# Reading a nanobody interface on a BON domain

The surface this nanobody covers combines helix, strand and loop residues of a BON domain-containing protein from Actinoplanes, mixing hydrophobic side chains with acidic and polar ones. Every structure and outcome here is a model's prediction, untested by experiment.

Target sequence: MHPIRGSDDGGQDADFDVTAWVAGLNADDRLADLAAEELSSDPRIRGSRLEISVQNGVVILQGELESEDAREAARRRAWSLPGIRDVCDVVITPMSGV

Starting nanobody: QVQLVESGGGLVQAGGSLRLSCAASGRTDSIYRMGWFRQAQGKEREFVATIYVILGTTYYTNSVKGRFTISRDDATNTVYLQMNSLKPEDTAIYYCAARGNYIINGDKVRPPKMYWGQGTQVTVSS

Structure prediction before any mutation:
């Protein structure tokens, strides 16, 4: 599948409703790319599996991290991302409170 | 690996309705977005509709708003496209698509993959 490429000349076409709609979806993908890079590079965020997706500026964290400290680090790092609207943290950890 | 199988296409008169189905199987627990694209004879494939798996938010291309509805059944990993008030210009092969999560296992990052079905023909006659 080829990337969608506008064949038009640019500036005057910036107001196309269809183009803005597609760009909004691409913005989520770009935020997800950044989130994956940032979270994977943080040594405090450890676990067997972390899954990341973005919907309409909401970063969704799923999977299993080793501790509540790792989960909190992941949440804090996600909130620091540029353009983020919210964080949906559904990560599982072994045993709570300890 | 995710496999997508479309069904529900066919021939229908203008003004009629069809419901397309896309059943996902395999490792579907890492899919975050599913949707429909279509390709008319001699044209490029175009976006039709998408649904986010977790939050359920939907998006549609302008030409189908108010006529098409995308929905998902969590229990069966199946996405539907209800197509009402069909027009001859809706004639196309309709493809189901899915996009996966980023997955981090230790220090390995696996980027999202796009999965495609084989397509189902929709023909709208006047």
């Amino acid at each position: 599948m080829h990337p969608i490429r506008g064949s038009d000349d640019g500036g005057q076409d910036a107001d196309f409703d269809v183009t803005a709609w597609v760009a909004g979806l691409n913005a989520d993908d770009r935020l997800a790319d950044l989130a994956a890079e940032e979270l994977s590079s943080d040594p405090r965020i450890r676990g067997s599996r972390l899954e990341i997706s973005v919907q309409n500026g909401v970063v969704i964290l799923q999977g299993e991290l080793e501790s509540e400290d790792a989960r909190e680090a992941a949440r804090r790092r996600a909130w620091s991302l540029p353009g983020i609207r919210d964080v949906c943290d559904v990560v599982i950890t072994p045993m709570s409170g300890v | 690996q995710v496999q997508l199988v479309e069904s529900g296409g066919g021939l229908v008169q203008a003004g009629g309705s069809l419901r397309l189905s896309c059943a996902a199987s395999g490792r579907t627990d890492s899919i975050y977005r599913m949707g429909w694209f279509r390709q008319a004879q001699g044209k490029e494939r175009e976006f039709v509709a998408t649904i986010y798996v977790i939050l359920g938010t939907t998006y549609y291309t302008n030409s189908v708003k108010g006529r098409f509805t995308i929905s998902r059944d969590d229990a069966t990993n199946t996405v539907y496209l209800q197509m009402n008030s069909l027009k001859p210009e809706d004639t196309a092969i309709y493809y189901c698509a899915a996009r996966g999560n980023y997955i981090i296992n230790g220090d390995k990052v696996r980027p999202p993959k796009m999965y495609w079905g084989q397509g189902t023909q929709v023909t709208v006659s006047s």

Numbering runs sequentially along each chain, without an antibody numbering scheme. All changes are in the binder, and each mutant is built on, and compared with, the running best, initially the starting nanobody.

## 1. D29E and I54A

Problem: Is the predicted effect of D29E with I54A on affinity positive, negative, or null?

Solution: Strongly negative, with no reliable pose modelled. Binder Asp29, in CDR1, sits near the like-charged target Glu51, and glutamate keeps that charge. Binder Ile54, in CDR2, rests against target Ile60, which alanine may be too short to reach. Either change could be responsible.

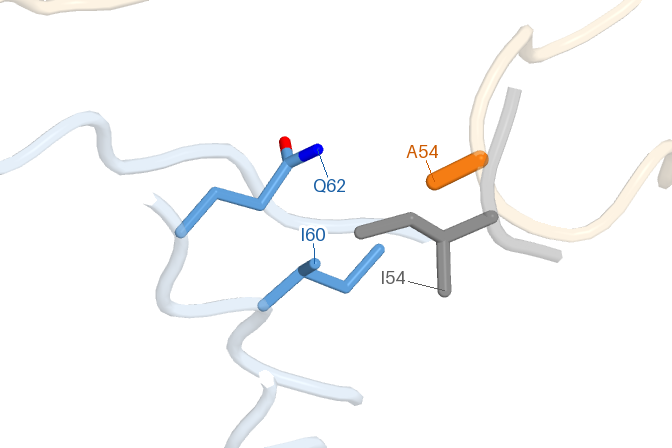
I54A near target Ile60 and Gln62, with the old side chain gray, the new one orange and target residues blue. These views use one predicted model apiece and draw its polar contacts as dashes; the text goes by what most predictions agree on, which may be fewer bonds.

## 2. Y32I and Y102T

Problem: Is the Y32I/Y102T mutant predicted to be worse at binding than the running best?

Solution: No, they are comparable, so neither change is kept. In CDR1, Ile32 still touches target Ser53 but lacks the tyrosine's hydrogen bond to target Asp29. In CDR3, Thr102 gives up target Ala32 and Asp33 while retaining Ala36 and the backbone hydrogen bond with Ile52. New contacts with target Phe16 may compensate.

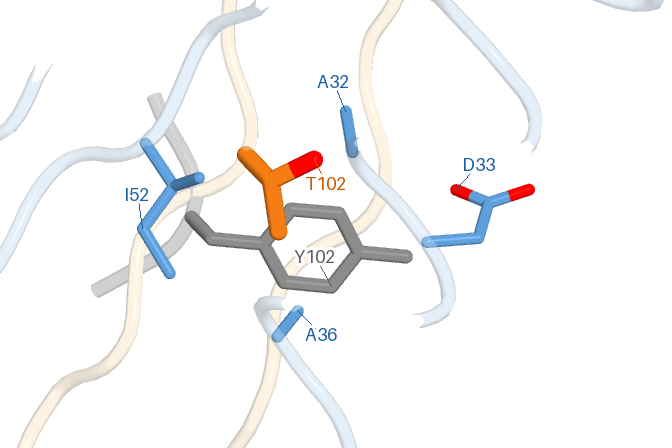
Y102T with target Ala32, Asp33, Ala36 and Ile52.

## 3. I54S and L55N

Problem: Do I54S and L55N cost anything in predicted binding?

Solution: Yes, a great deal, and the model cannot place the binder confidently. Binder Ile54 and Leu55 cover target Ile60, Val58 and Gln55. Two small polar residues probably suit this largely hydrophobic strand surface poorly, though their effects cannot be separated.

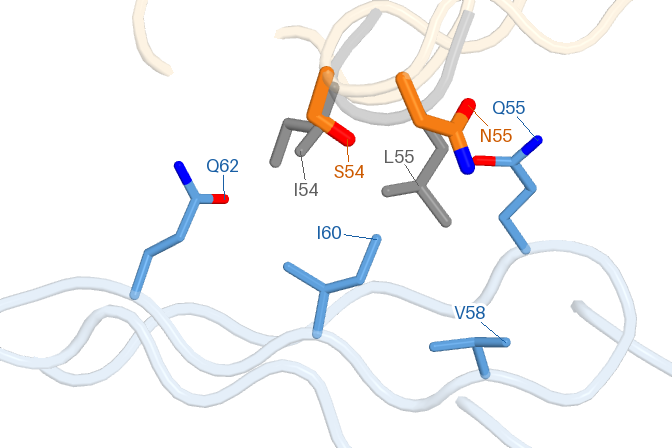
L55N and I54S, laid onto the earlier design's pose, with target Gln55, Val58, Ile60 and Gln62.

## 4. Y52H and V109L

Problem: Would the Y52H/V109L mutant be a stronger or a weaker candidate for binding?

Solution: Much weaker, the prediction suggests, and no dependable pose emerges. Binder Tyr52, in CDR2, lies against target Leu25 and Gln55 and hydrogen-bonds to Asp28. Binder Val109, in CDR3, only grazes target Ala36 and Ser40. Histidine may fit poorly or leucine may crowd the helix.

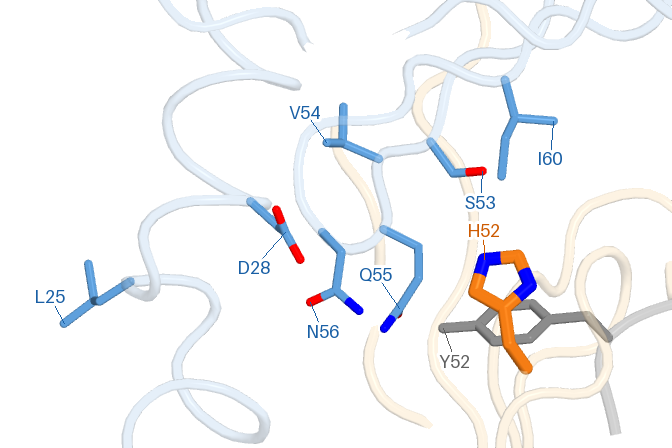
Y52H amid target Leu25, Asp28, Gln55 and their neighbors.

## 5. D29S

Problem: Would one anticipate D29S to bind less well than the running best?

Solution: No, comparable binding is predicted, and the change is dropped. Serine removes the negative charge near target Glu51 and makes only glancing contact with it. The repulsion is apparently minor.

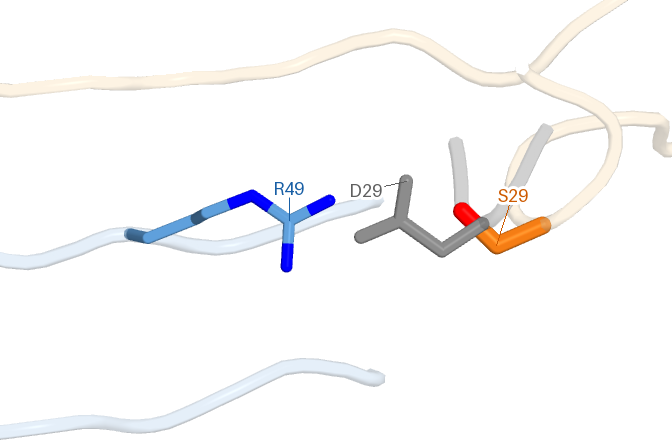
D29S near target Arg49.

## 6. Y52D and I54V

Problem: Is the predicted effect of Y52D with I54V positive, negative, or null?

Solution: Positive, and this mutant becomes the running best. Binder Asp52 loses target Leu25 and Asp28 but still touches Gln55. Binder Val54 keeps target Ile60 and adds both packing and a backbone hydrogen bond with Gln55, which binder Tyr32 now also reaches. Smaller side chains may let CDR2 settle around that glutamine, but neither change earns the credit alone.

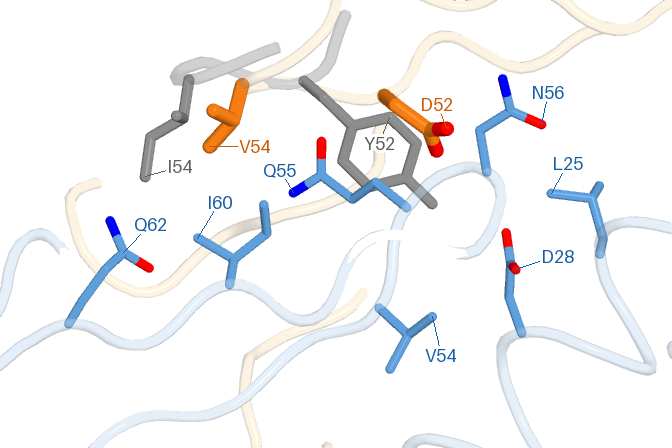
Y52D and I54V with target Leu25, Asp28, Gln55, Ile60 and nearby residues.

## 7. D52F

Problem: Is D52F predicted to be worse at binding than the running best?

Solution: Yes, worse, so Asp52 stays. Phenylalanine still touches target Gln55, and binder Thr57 gains a hydrogen bond to it, but binder Tyr32 and Val54 lose their hold on that residue. The ring seems to disturb its neighbors' fit.

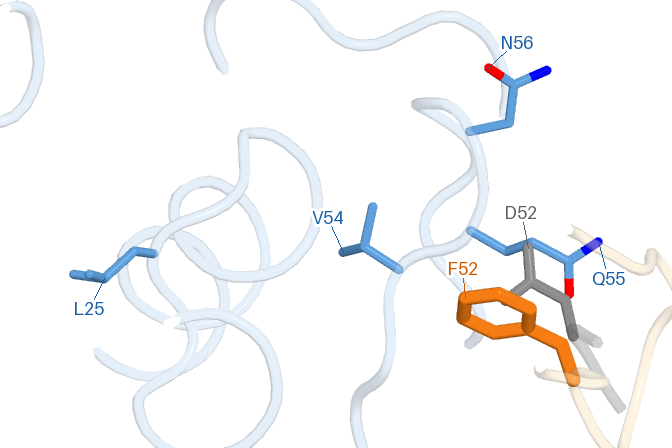
D52F with target Leu25, Val54, Gln55 and Asn56.

## 8. L55T

Problem: Does L55T cost anything in predicted binding?

Solution: Yes, the predicted loss is large, leaving no trustworthy pose. Binder Leu55 nestles against target Gln55 and Val58, and its backbone hydrogen-bonds to Gln55. Threonine is shorter, more polar and branched near the backbone, so it probably cannot reproduce that fit.

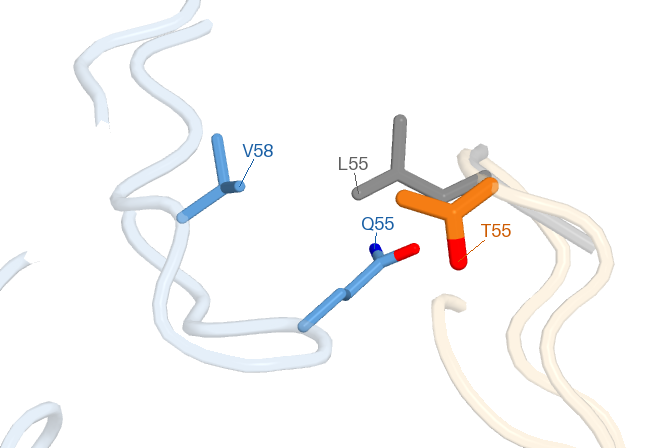
L55T, laid onto the earlier design's pose, with target Gln55 and Val58.

## 9. D52W and Y59F

Problem: Would the D52W/Y59F mutant be a stronger or a weaker candidate?

Solution: Far weaker, by prediction. The pose moves, and CDR2's Phe59 loses the tyrosine's contact with target Leu25. Binder Trp52 touches target Gln55, but binder Tyr32 lets go of that residue and binder Val54 loses its hydrogen bond to it. This echoes D52F and suggests crowding, although Y59F may contribute.

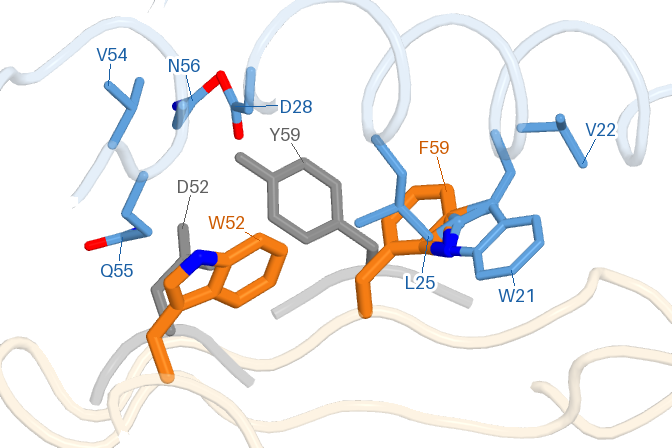
Y59F and D52W with target Trp21, Val22, Leu25, Gln55 and nearby residues.

## 10. R33E

Problem: Would one anticipate R33E to bind less well than the running best?

Solution: Yes, much weaker binding is predicted. Binder Arg33, in CDR1, forms a salt bridge with target Asp29 and lies against Trp21 and Leu25. Glutamate instead pairs with target Arg5 in a shifted pose, where binder Val54 loses target Gln55. A negative charge likely suits the acidic helix poorly.

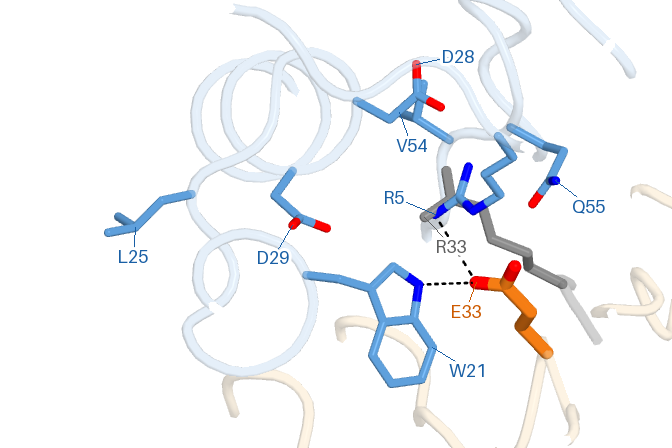
R33E with target Arg5, Trp21, Leu25, Asp28, Asp29 and nearby strand residues.

## 11. D29S and I103V

Problem: Is the predicted effect of D29S with I103V positive, negative, or null?

Solution: Null, and the running best stands. Binder Ser29 brushes target Glu51, much as the aspartate does in this design. In CDR3, Val103 lies against target Arg49 and Glu51 just as isoleucine does, so the missing carbon appears dispensable.

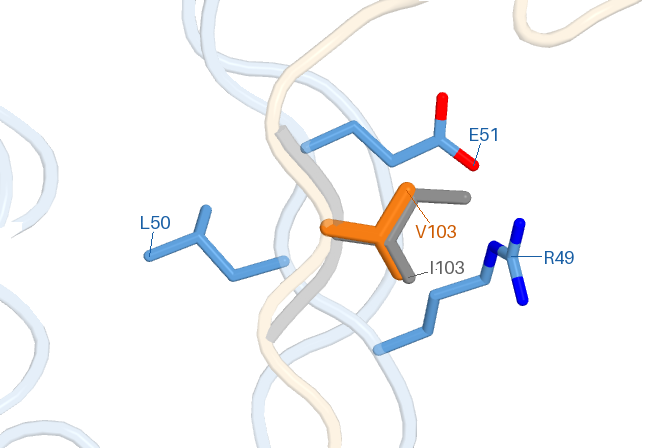
I103V with target Arg49, Leu50 and Glu51.

## 12. Y32F

Problem: Is Y32F predicted to be worse at binding than the running best?

Solution: No, it is better, and it becomes the running best. Binder Phe32 keeps the ring against target Ser53 and Gln55 but drops the hydrogen bond to target Asp29. Perhaps that bond does not repay the cost of taking the hydroxyl out of water.

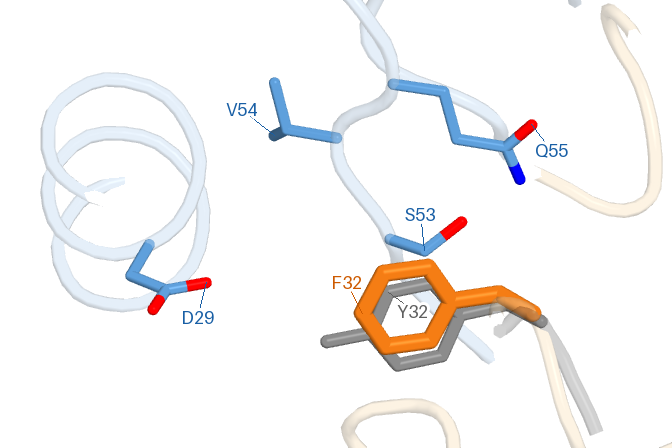
Y32F with target Asp29, Ser53, Val54 and Gln55.

## 13. S30E and I103E

Problem: Do S30E and I103E cost anything in predicted binding?

Solution: Yes, much predicted binding is lost, and the pose changes. In CDR1, Glu30 has no lasting contact, whereas serine hydrogen-bonds to target Glu51. Binder Glu103 gains a salt bridge with target Arg49 but also sits near Glu51. The lost bond, the repulsion or both may outweigh that gain.

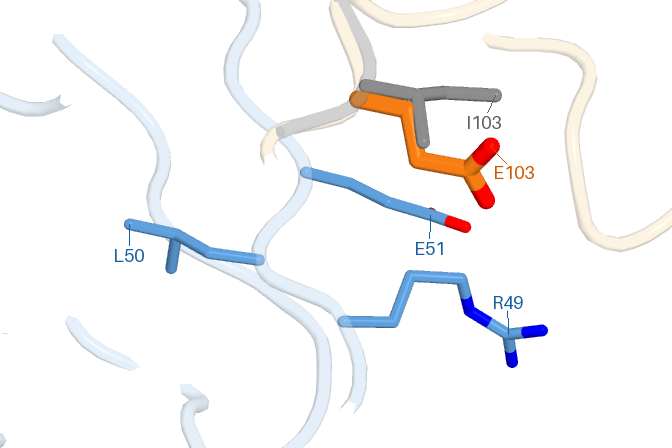
I103E with target Arg49, Leu50 and Glu51.

## 14. P112Q

Problem: Would P112Q be a stronger or a weaker candidate?

Solution: Stronger, by prediction, so it is the new running best. In CDR3, Pro112 hardly meets target Ala14, and glutamine only skims target Asp29, Ala32, Ile52 and Ser53, which explains little. Elsewhere, binder Arg33 gains a hydrogen bond to the backbone of target Val54, while binder Phe47 and Thr50 reach target Leu25 and Trp21, respectively. Removing proline's constraint may help the binder settle.

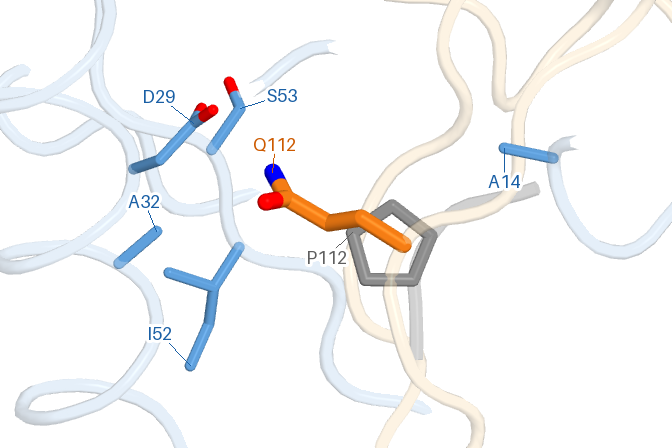
P112Q with target Ala14, Asp29, Ala32, Ile52 and Ser53.

## 15. S30V and I104T

Problem: Would one anticipate S30V with I104T to bind less well?

Solution: Yes, far weaker binding is predicted, without a credible pose. Valine cannot supply binder Ser30's side-chain hydrogen bond to target Glu51. Binder Ile104, in CDR3, tucks among target Leu39, Ser40, Leu50 and Ile52, a mostly hydrophobic site that threonine would probably fill poorly. Either loss could matter.

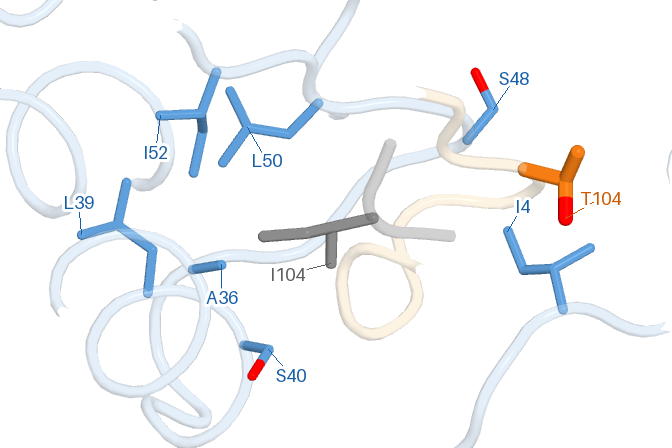
I104T, laid onto the earlier design's pose, with target Leu39, Ser40, Leu50, Ile52 and nearby residues.

## 16. R33Q

Problem: Is the predicted effect of R33Q positive, negative, or null?

Solution: Negative, so arginine stays. Binder Arg33 now forms salt bridges with target Asp28 and Asp29 and hydrogen-bonds to the backbone of Val54. Glutamine trades these for target Trp21, and the binder shifts. Together with R33E, this suggests that the positive charge anchors the pose.

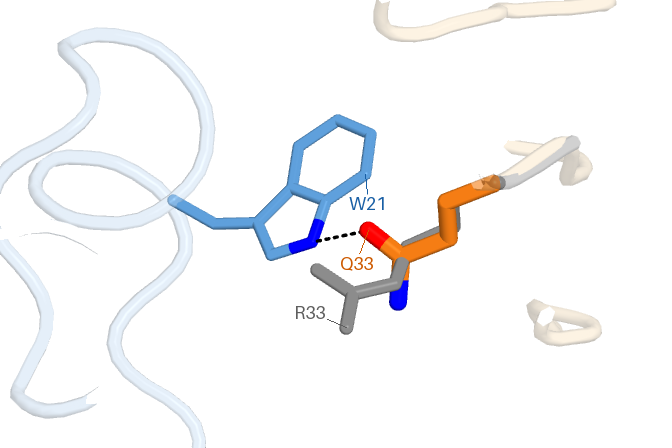
R33Q with target Trp21, the old binder laid onto the new pose.

## 17. K108H

Problem: Is K108H predicted to be worse at binding than the running best?

Solution: No, they are comparable, and lysine is retained. In CDR3, His108 loses target Ile4, and its neighbors lose backbone bonds with target His2 and Ile4 and a salt bridge with Asp9. These contacts with the target's N-terminal tail seem to add little.

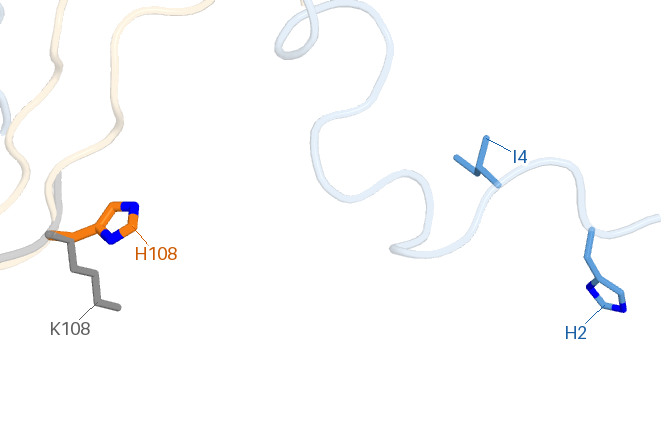
K108H with target His2 and Ile4.

## 18. F32R

Problem: Does F32R cost anything in predicted binding?

Solution: Yes, heavily, and the model finds no convincing pose. Binder Phe32 rests on target Ser53 and Gln55. Although acidic target residues lie nearby, a long, charged arginine probably cannot replace the nonpolar packing that tyrosine, isoleucine and phenylalanine all provide.

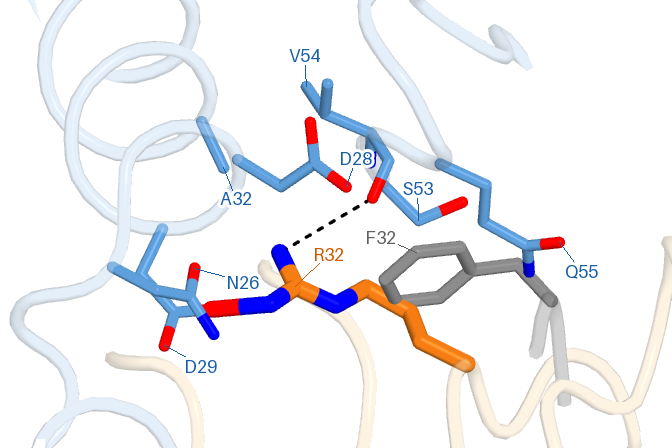
F32R with target Asp28, Asp29, Ser53, Gln55 and nearby residues.

## What this target wants

The best design overall is the mutant from problem 14, carrying Y32F, Y52D, I54V and P112Q. Its interface is modelled confidently, and it is predicted to bind far better than the starting nanobody.

Final sequence: QVQLVESGGGLVQAGGSLRLSCAASGRTDSIFRMGWFRQAQGKEREFVATIDVVLGTTYYTNSVKGRFTISRDDATNTVYLQMNSLKPEDTAIYYCAARGNYIINGDKVRPQKMYWGQGTQVTVSS

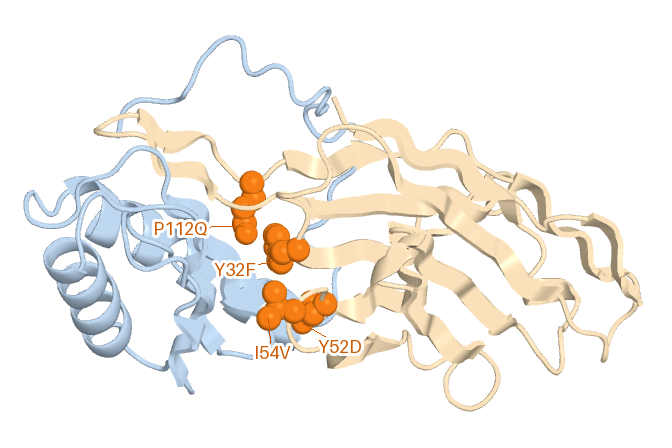
The final complex, target pale blue and binder pale orange, with side chains that differ from the start as orange spheres.

The predictions favor a close fit around target Gln55, Val58 and Ile60: phenylalanine at binder position 32, a small aspartate at 52, and hydrophobic valine and leucine at 54 and 55. They favor arginine at binder position 33, facing the acidic helix, and glutamine over proline at 112.

On evidence from paired changes only, they also favor keeping binder Ser30 as a hydrogen-bond donor to target Glu51, a nonpolar residue at 103, and Ile104 between helix and strand. Binder positions 29 and 108 appear more tolerant.

The predictions argue against bulky rings at binder position 52, short polar residues at 55, arginine at 32, losing the positive charge at 33, and adding acids near target Glu51.